Tuning a nanobody against a DUF424 family protein

The surface this nanobody covers is built mostly from beta strands rich in valine, isoleucine and leucine, with polar side chains among them and contributions from loops and a short stretch of helix. It belongs to a DUF424 family protein from Candidatus Aenigmatarchaeota archaeon. Every structure and effect on binding described here was computed, not measured.

The target sequence: MPVVLDMPSNKFWSKVVKTKFDVLVAICDENIVGKEIEIERGFKVVASERFYKEKLINEEEAIELMKEATIGNLLGENIVKLAIEKNIISPEGVILIGEIPHAQFVKI

The starting nanobody: QVQLVESGGGLVQAGGSLRLSCAASGFTSRLDFMAWFRRAPGKEREFVAYIFNLNGLTEYTDSVKGRFTISRDHAKNTVSLQMNSLRPEDTAVYYCAKSRGLNPLLYGYWGQGTRVTVSA

Structure prediction before any mutation:
């Protein structure tokens, strides 16, 4: 039985906000946007479509956005792992929102 | 150290307006999100709106879009929620909140709330 050797790349929802001094990028794993996340007993939040969901991007595009941004907000196992692999964030800066990894960076 | 105090709640007829205010004291940062949440009787807290201090970016839950406006006064260190076209479904205790860092999903500082009652 043949083994599938070509894994599909991850997709992410992204939003870019530019100001006079900053480029903020918000990136969330595709499968998390719009889902409820229980962060404490009796308190649930939703991974906001309004904050993350502007453009669906692949890994290459996500890497470019993170490298160009001055501020990053990353939500999800896949985007956080990618950012660590590319030395955009360190593992020490990762927190969990419920069970979902989250990290942020500010350059400068 | 951070304290948030809401005001402006009350009883109003459907179709009316109220303006909530939140005075923040203690350390705040240009990288904070300021938000309003609400809790209706018998329900969980739900997100209403946030404003990002850095650039004024705002987001609203669908049920309040076009009716509510969040704003911030940097000089007075206050956040306001202008609520127009109020409906009975907007009846809730409204809470002001401040984020922990750059996270619009994780609010670590909360006010005590102000009650809004919208009569039919």
């Amino acid at each position: 039985m043949p083994v599938v050797l070509d894994m599909p790349s991850n997709k992410f929802w992204s939003k870019v906000v530019k100001t006079k001094f900053d480029v903020l990028v918000a990136i969330c794993d595709e499968n998390i946007v719009g889902k409820e996340i229980e962060i404490e007993r009796g308190f649930k939040v939703v991974a906001s479509e309004r904050f993350y969901k502007e453009k669906l991007i692949n890994e290459e595009e996500a890497i470019e956005l993170m490298k160009e941004a001055t501020i990053g907000n990353l939500l999800g196992e896949n985007i956080v792992k990618l950012a660590i692999e590319k030395n955009i964030i360190s593992p020490e800066g990762v927190i969990l929102i419920g069970e979902i990894p989250h990290a942020q960076f500010v350059k400068i | 150290q951070v304290q948030l105090v809401e005001s402006g709640g009350g009883l109003v007829q459907a179709g009316g307006s109220l303006r909530l205010s939140c005075a923040a004291s203690g350390f705040t940062s240009r990288l904070d999100f300021m938000a309003w949440f609400r809790r209706a009787p018998g329900k969980e807290r739900e997100f209403v709106a946030y404003i990002f201090n850095l650039n004024g970016l705002t987001e609203y839950t669908d049920s309040v879009k076009g009716r509510f406006t969040i704003s911030r006064d940097h000089a007075k260190n206050t956040v306001s929620l202008q609520m127009n076209s109020l409906r009975p479904e907007d009846t809730a205790v409204y809470y002001c909140a401040k984020s922990r860092g750059l996270n619009p999903l994780l609010y670590g500082y909360w006010g005590q709330g102000t009650r809004v009652t919208v009569s039919a």

Each variant was made from the working design, the best so far, and compared with it.

The first variant was E59R+L105I. In the binder, E59 of CDR2 lay against target R50, and L105 of CDR3 sat among target V45, V46, A47 and I97. The pair ranked lower. No reliable complex emerged, so either charge repulsion from target R50 or a poorly fitting isoleucine could have been responsible.

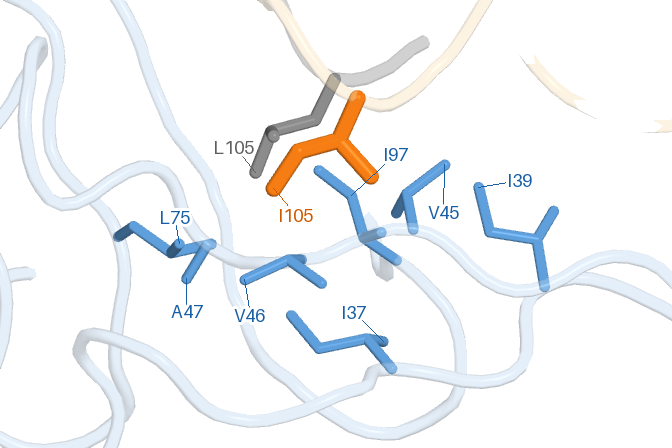
L105I near target V45, V46, A47 and I97, with the old side chain gray, the new one orange and target residues blue. The close-ups each come from a single predicted structure, whose polar contacts are dashed; only those that persist from model to model count as bonds in the text.

Y50N replaced a CDR2 tyrosine that only grazed target F51. It was predicted to be neutral and was not kept. The asparagine found no lasting partner, suggesting that the ring had contributed little.

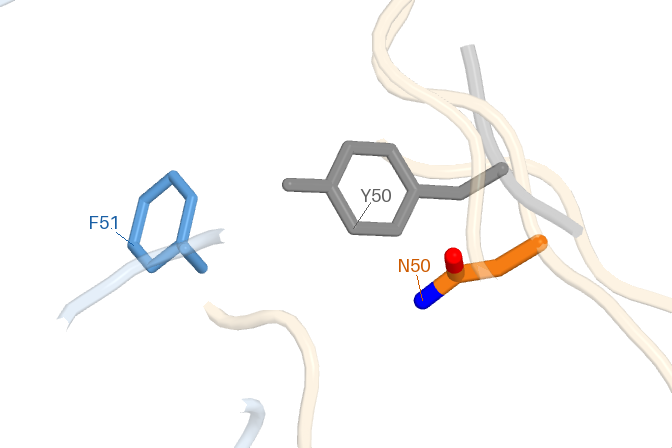
Y50N beside target F51.

R30N changed a CDR1 arginine that formed a salt bridge with target D22. The ranking hardly moved, and arginine stayed. The asparagine made no consistent contact, so the bridge appeared dispensable in this setting.

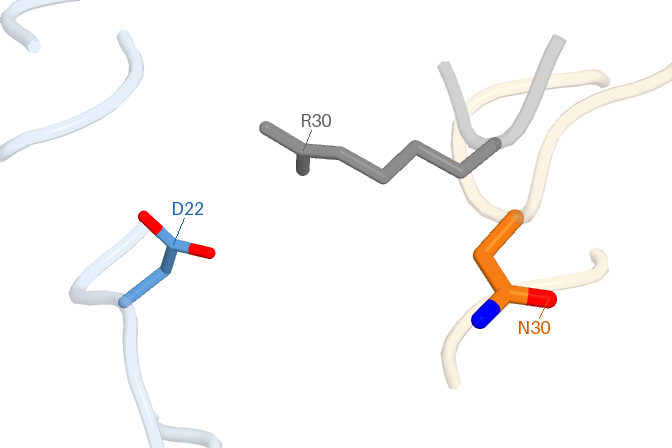
R30N beside target D22.

F52Y+L54R altered CDR2, where F52 rested on target L24 and L54 brushed target D22. The calculation disfavored the pair and could not place the binder with confidence. Both mutations added polarity, which may be costly near a hydrophobic surface, but their effects could not be separated.

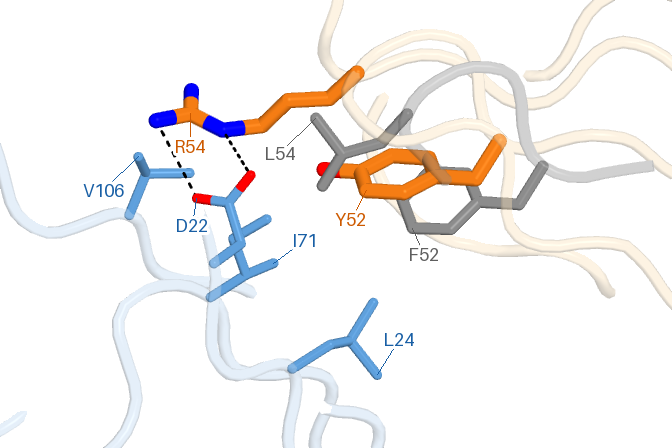
F52Y+L54R with target D22, L24, I71 and V106.

Y50Q+L57P changed two CDR2 residues in light contact with target F51 and K15, respectively. The predicted effect was negative, and the binding geometry was uncertain. Since losing the tyrosine had been tolerated before, backbone strain from proline was a plausible but unproven cause.

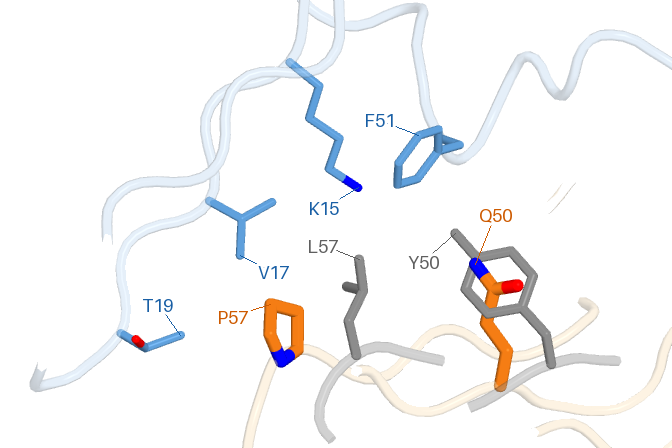
Y50Q+L57P with target K15, V17, T19 and F51.

L102I swapped isomers at a CDR3 position whose backbone hydrogen bonded to target N73 and Q104. It was predicted to improve binding and entered the working design. Isoleucine kept those bonds and packed against target Q104, while binder L106 gained contact with target I97. Beta-branched side chains favor an extended backbone, which may have suited this pairing with the target's strands.

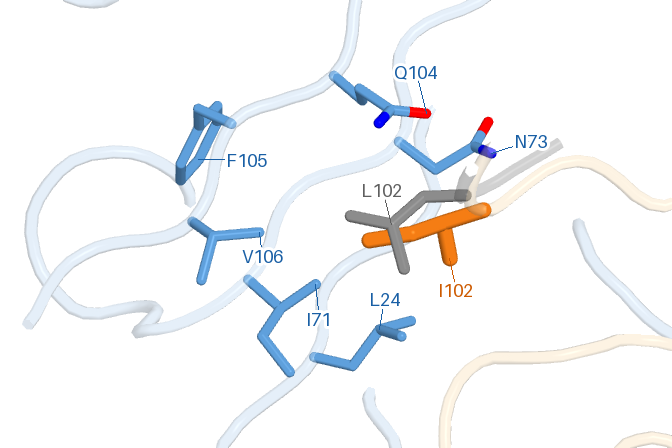
L102I among target L24, I71, N73 and Q104.

G101Q added a side chain where a CDR3 glycine just reached target Q104. The variant ranked about level, so glycine remained. Glutamine lay against target I95 and Q104 and hydrogen bonded to the latter. The cost of ordering a long polar side chain may have cancelled those gains.

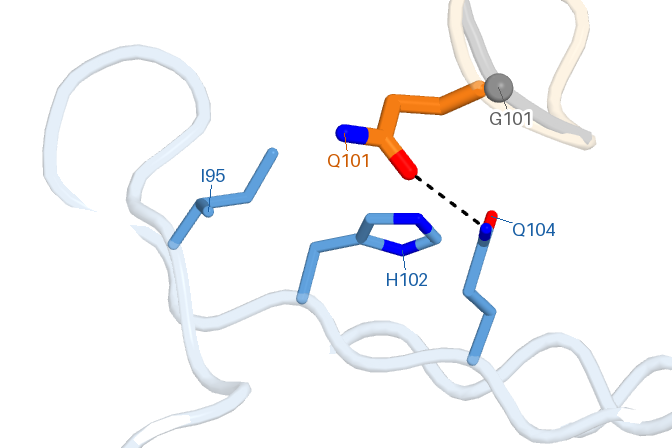
G101Q with target I95, H102 and Q104.

L54P replaced a CDR2 leucine that now rested on target T19 and L24. It was predicted to be strongly deleterious. Proline retained only the T19 contact, and binder I102 shifted its packing from target Q104 to L24 and I71, while binder F52 reached target V17. The rigid ring may have distorted CDR2 and changed how the nanobody sat.

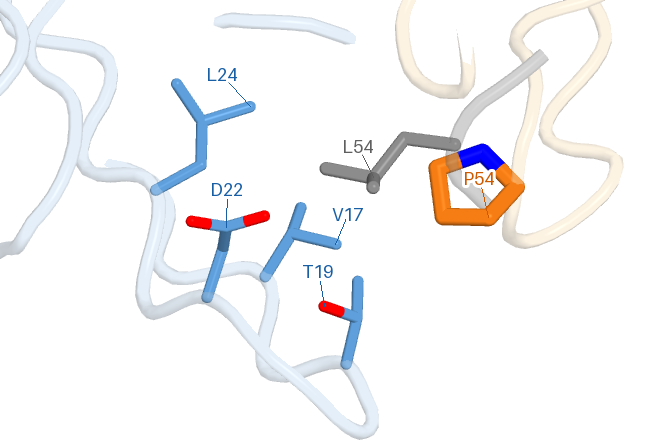
L54P with target V17, T19, D22 and L24.

R30A+N103S changed both the arginine paired with target D22 and a CDR3 asparagine that packed against and hydrogen bonded to target H102. The pair ranked higher and became the working design. Alanine had no stable partner, while serine kept the hydrogen bond. Binder L106 gained target I95 and H102, although binder L54, N55 and I102 each lost some packing. A smaller residue at 103 may have let CDR3 settle better, but this variant alone could not assign the credit.

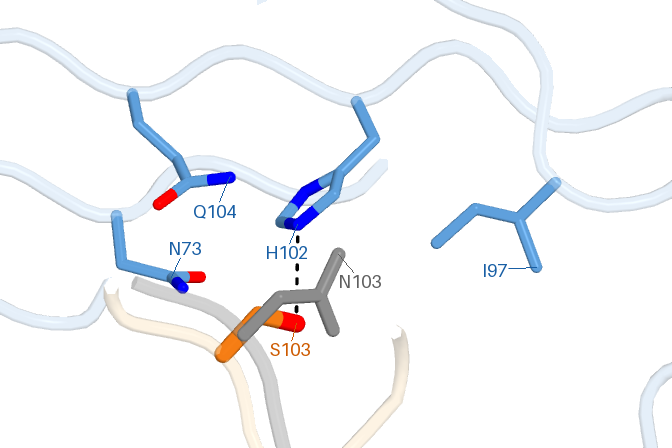
N103S among target N73, I97, H102 and Q104.

L105A+L106A trimmed two CDR3 leucines, the first touching target V45, V46, L75 and I97, the second target I95, I97 and H102. This was predicted to impair binding severely. The model gave no dependable arrangement, consistent with the loss of a hydrophobic anchor.

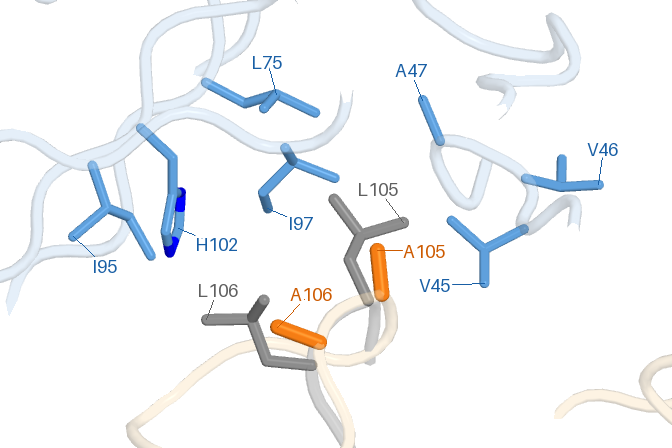
L105A+L106A with target V45, V46, L75, I95, I97 and H102.

S103Q lengthened the serine that hydrogen bonded to target H102. It ranked far lower. Glutamine bonded to target Y52 and H102 and packed against target I97 and H102, but binder L106 lost target I95 and H102, and binder L105 traded target L75 for A47. The larger side chain probably made its contacts at the leucines' expense.

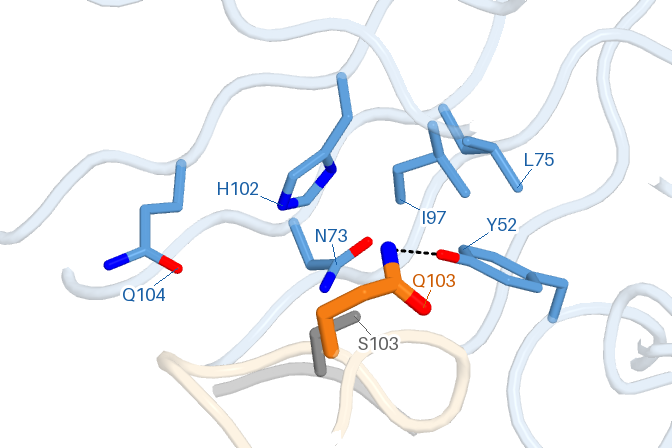
S103Q with target Y52, L75, I97 and H102.

E59M+R100K combined changes in CDR2 and CDR3. Binder E59 now lay against target S48 and R50, hydrogen bonding to S48 and the backbone of target E49 and R50, whereas binder R100 merely skimmed target Q104. The pair was strongly disfavored, with no trustworthy structure to inspect. Methionine cannot reproduce the glutamate's hydrogen bonds, making it the likelier cause, though it was not tested alone.

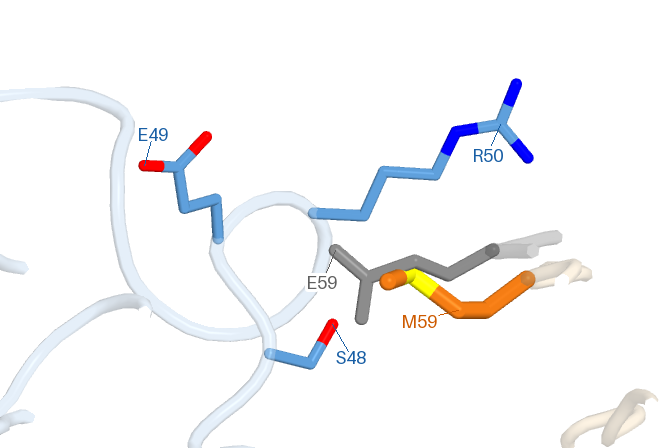
E59M beside target S48, E49 and R50.

S103E+L105I altered the serine bonded to target H102 and the leucine lodged among target V45, V46, L75 and I97. The predicted effect was large and negative. Glutamate touched target H102 without the hydrogen bond, and isoleucine reached only target V45 and I97. Binder E59 also lost its bonds to the target backbone, so a poor fit at either CDR3 position may have spread across the interface.

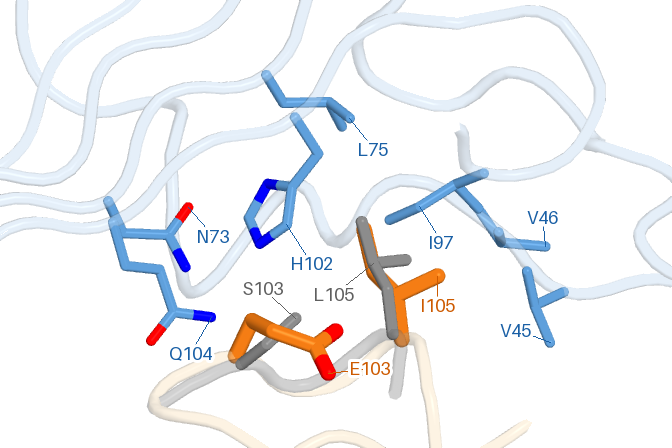
S103E+L105I with target V45, V46, L75, I97 and H102.

S103Y put an aromatic ring in place of the same serine next to target H102. It ranked far below the working design, and its placement on the target was unresolved. Together with the glutamine and glutamate variants, this suggested limited room at binder position 103.

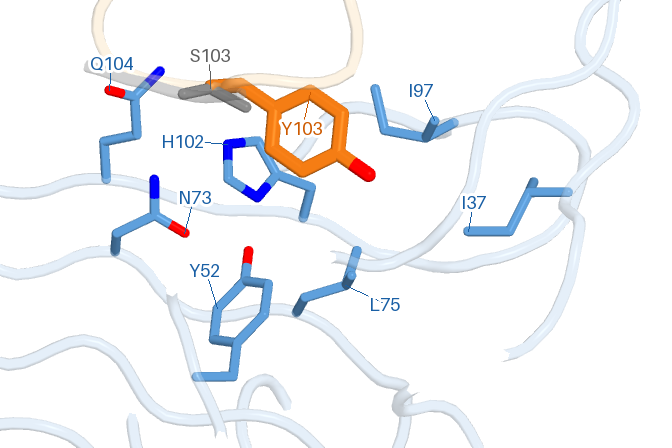
S103Y among target Y52, N73, L75, I97 and H102.

L105A, this time alone, shortened the leucine contacting target V45, V46, L75 and I97. It was predicted to be highly deleterious. Alanine still touched target V45 and I97, but binder S103 lost its hydrogen bond and binder L106 lost target I95 and I97. New packing by binder N55 and I102 did not compensate. The leucine seemed both to fill the hydrophobic patch and to position its neighbors.

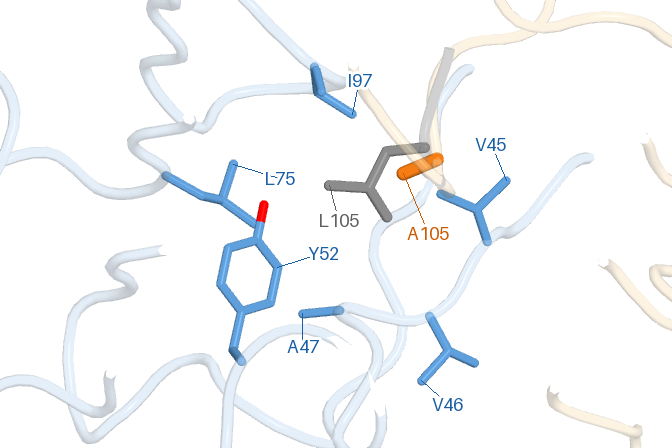
L105A with target V45, V46, L75 and I97.

E59W replaced the glutamate hydrogen bonded to target S48, E49 and R50. The calculation disfavored it heavily and yielded no convincing complex. Arginine, methionine and tryptophan had all now appeared here in lower-ranking variants, which pointed to a need for a carboxylate that can accept hydrogen bonds from the target backbone.

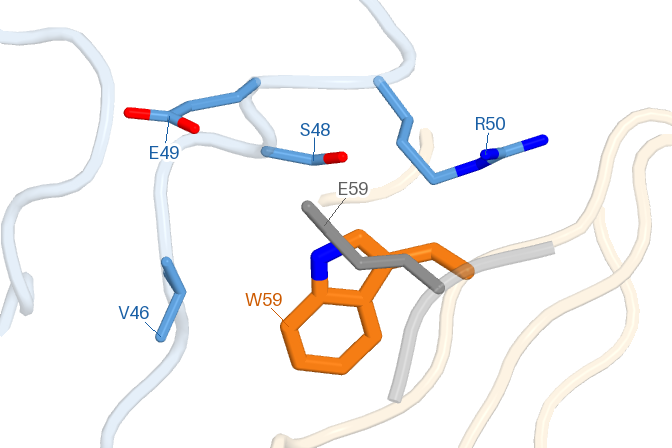
E59W beside target V46, S48, E49 and R50.

A30R returned arginine to a CDR1 position where alanine had no regular contact. It was predicted to be beneficial and was carried forward. The salt bridge with target D22 reappeared, binder N55 regained target V17, and binder L105 reached target A47, although binder S103 lost its hydrogen bond and L106 some packing. The charge pair may have helped, but the neutral R30N result suggested that its value depended on the rest of the design or on the residue it replaced.

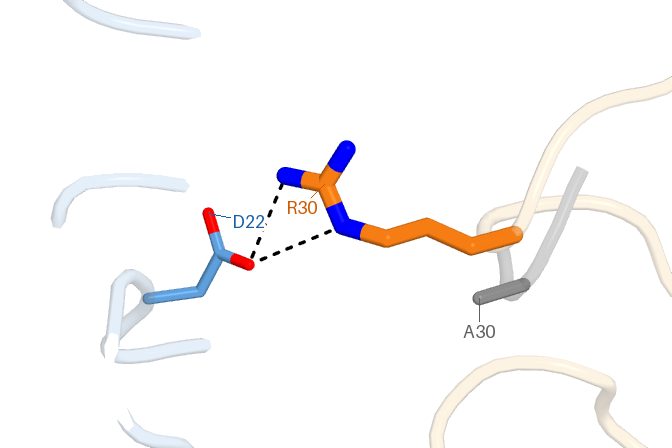
A30R beside target D22.

L106A cut back a CDR3 leucine that now rested on target I97. It was predicted to impair binding. Alanine made only glancing contact with target I95 and I97, and binder P104 and L105 lost target S48 and A47, respectively. Binder I102 and S103 gained contacts, but apparently not enough to replace the hydrophobic packing.

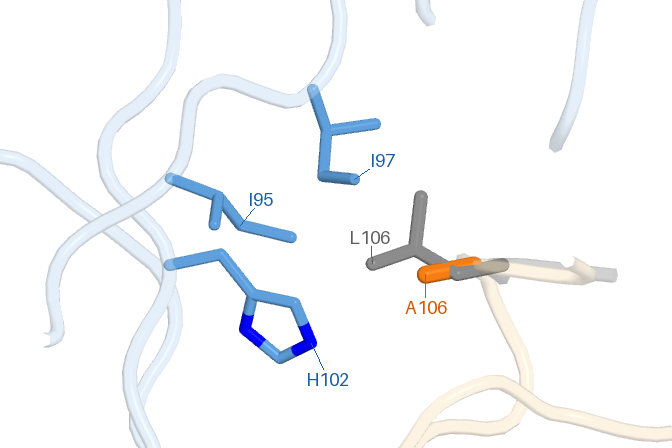
L106A with target I95, I97 and H102.

I102L restored leucine where the binder backbone hydrogen bonded to target N73 and Q104. It ranked lower, so isoleucine stayed. Leucine kept those bonds and packed against target L24 and N73, and binder S103 regained its bond to target H102, yet binder P104 and L105 again lost target S48 and A47. As with L102I, the result fitted the idea that isoleucine held the loop in a more suitable shape.

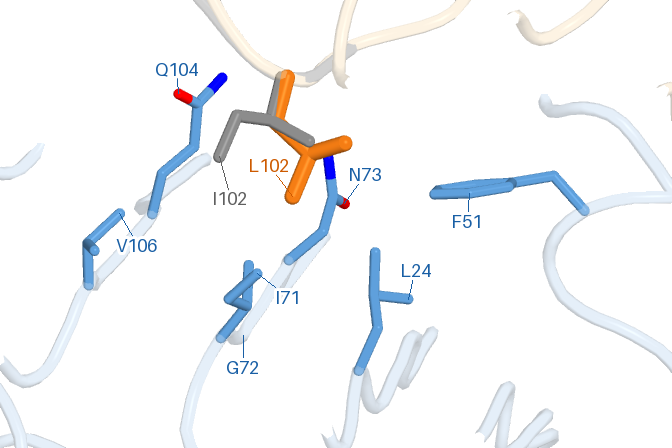
I102L among target L24, I71, N73 and Q104.

The best design overall was the one produced by A30R. It differed from the start only by L102I+N103S, ranked far higher, and had a confidently predicted interface. With arginine back at binder position 30, its advantage over the L102I design could be assigned to N103S.

The final sequence: QVQLVESGGGLVQAGGSLRLSCAASGFTSRLDFMAWFRRAPGKEREFVAYIFNLNGLTEYTDSVKGRFTISRDHAKNTVSLQMNSLRPEDTAVYYCAKSRGISPLLYGYWGQGTRVTVSA

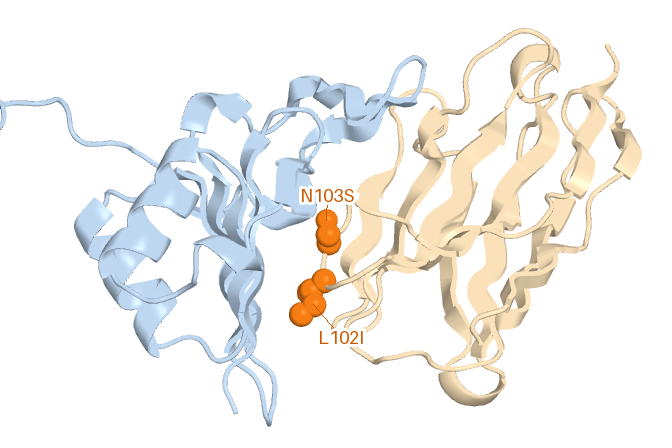
The final complex, with the target pale blue, the binder pale orange and the side chains that differ from the start as orange spheres.

Against this target, the predictions favor a CDR3 that combines backbone hydrogen bonds with well-fitted hydrophobic side chains. That means isoleucine at binder position 102, its backbone paired with target N73 and Q104, a small serine at 103, and leucines at 105 and 106 covering the patch around target V45, A47, L75 and I97. They also favor glutamate at binder position 59 for target S48, E49 and R50, leucine at 54 near target T19, and arginine over alanine at 30, opposite target D22. Binder F33, F52 and P104 covered target F51 in the final model, and framework residues F37 and W110 met target F43, though none was tested alone.

The changes to avoid, by these calculations, are bulk at binder position 103, shortening of either CDR3 leucine, loss of the carboxylate at 59, and proline at 54 and possibly 57. Extra contacts alone were a poor guide: glutamine added them at both 101 and 103, with no predicted gain at the first and a large predicted loss at the second.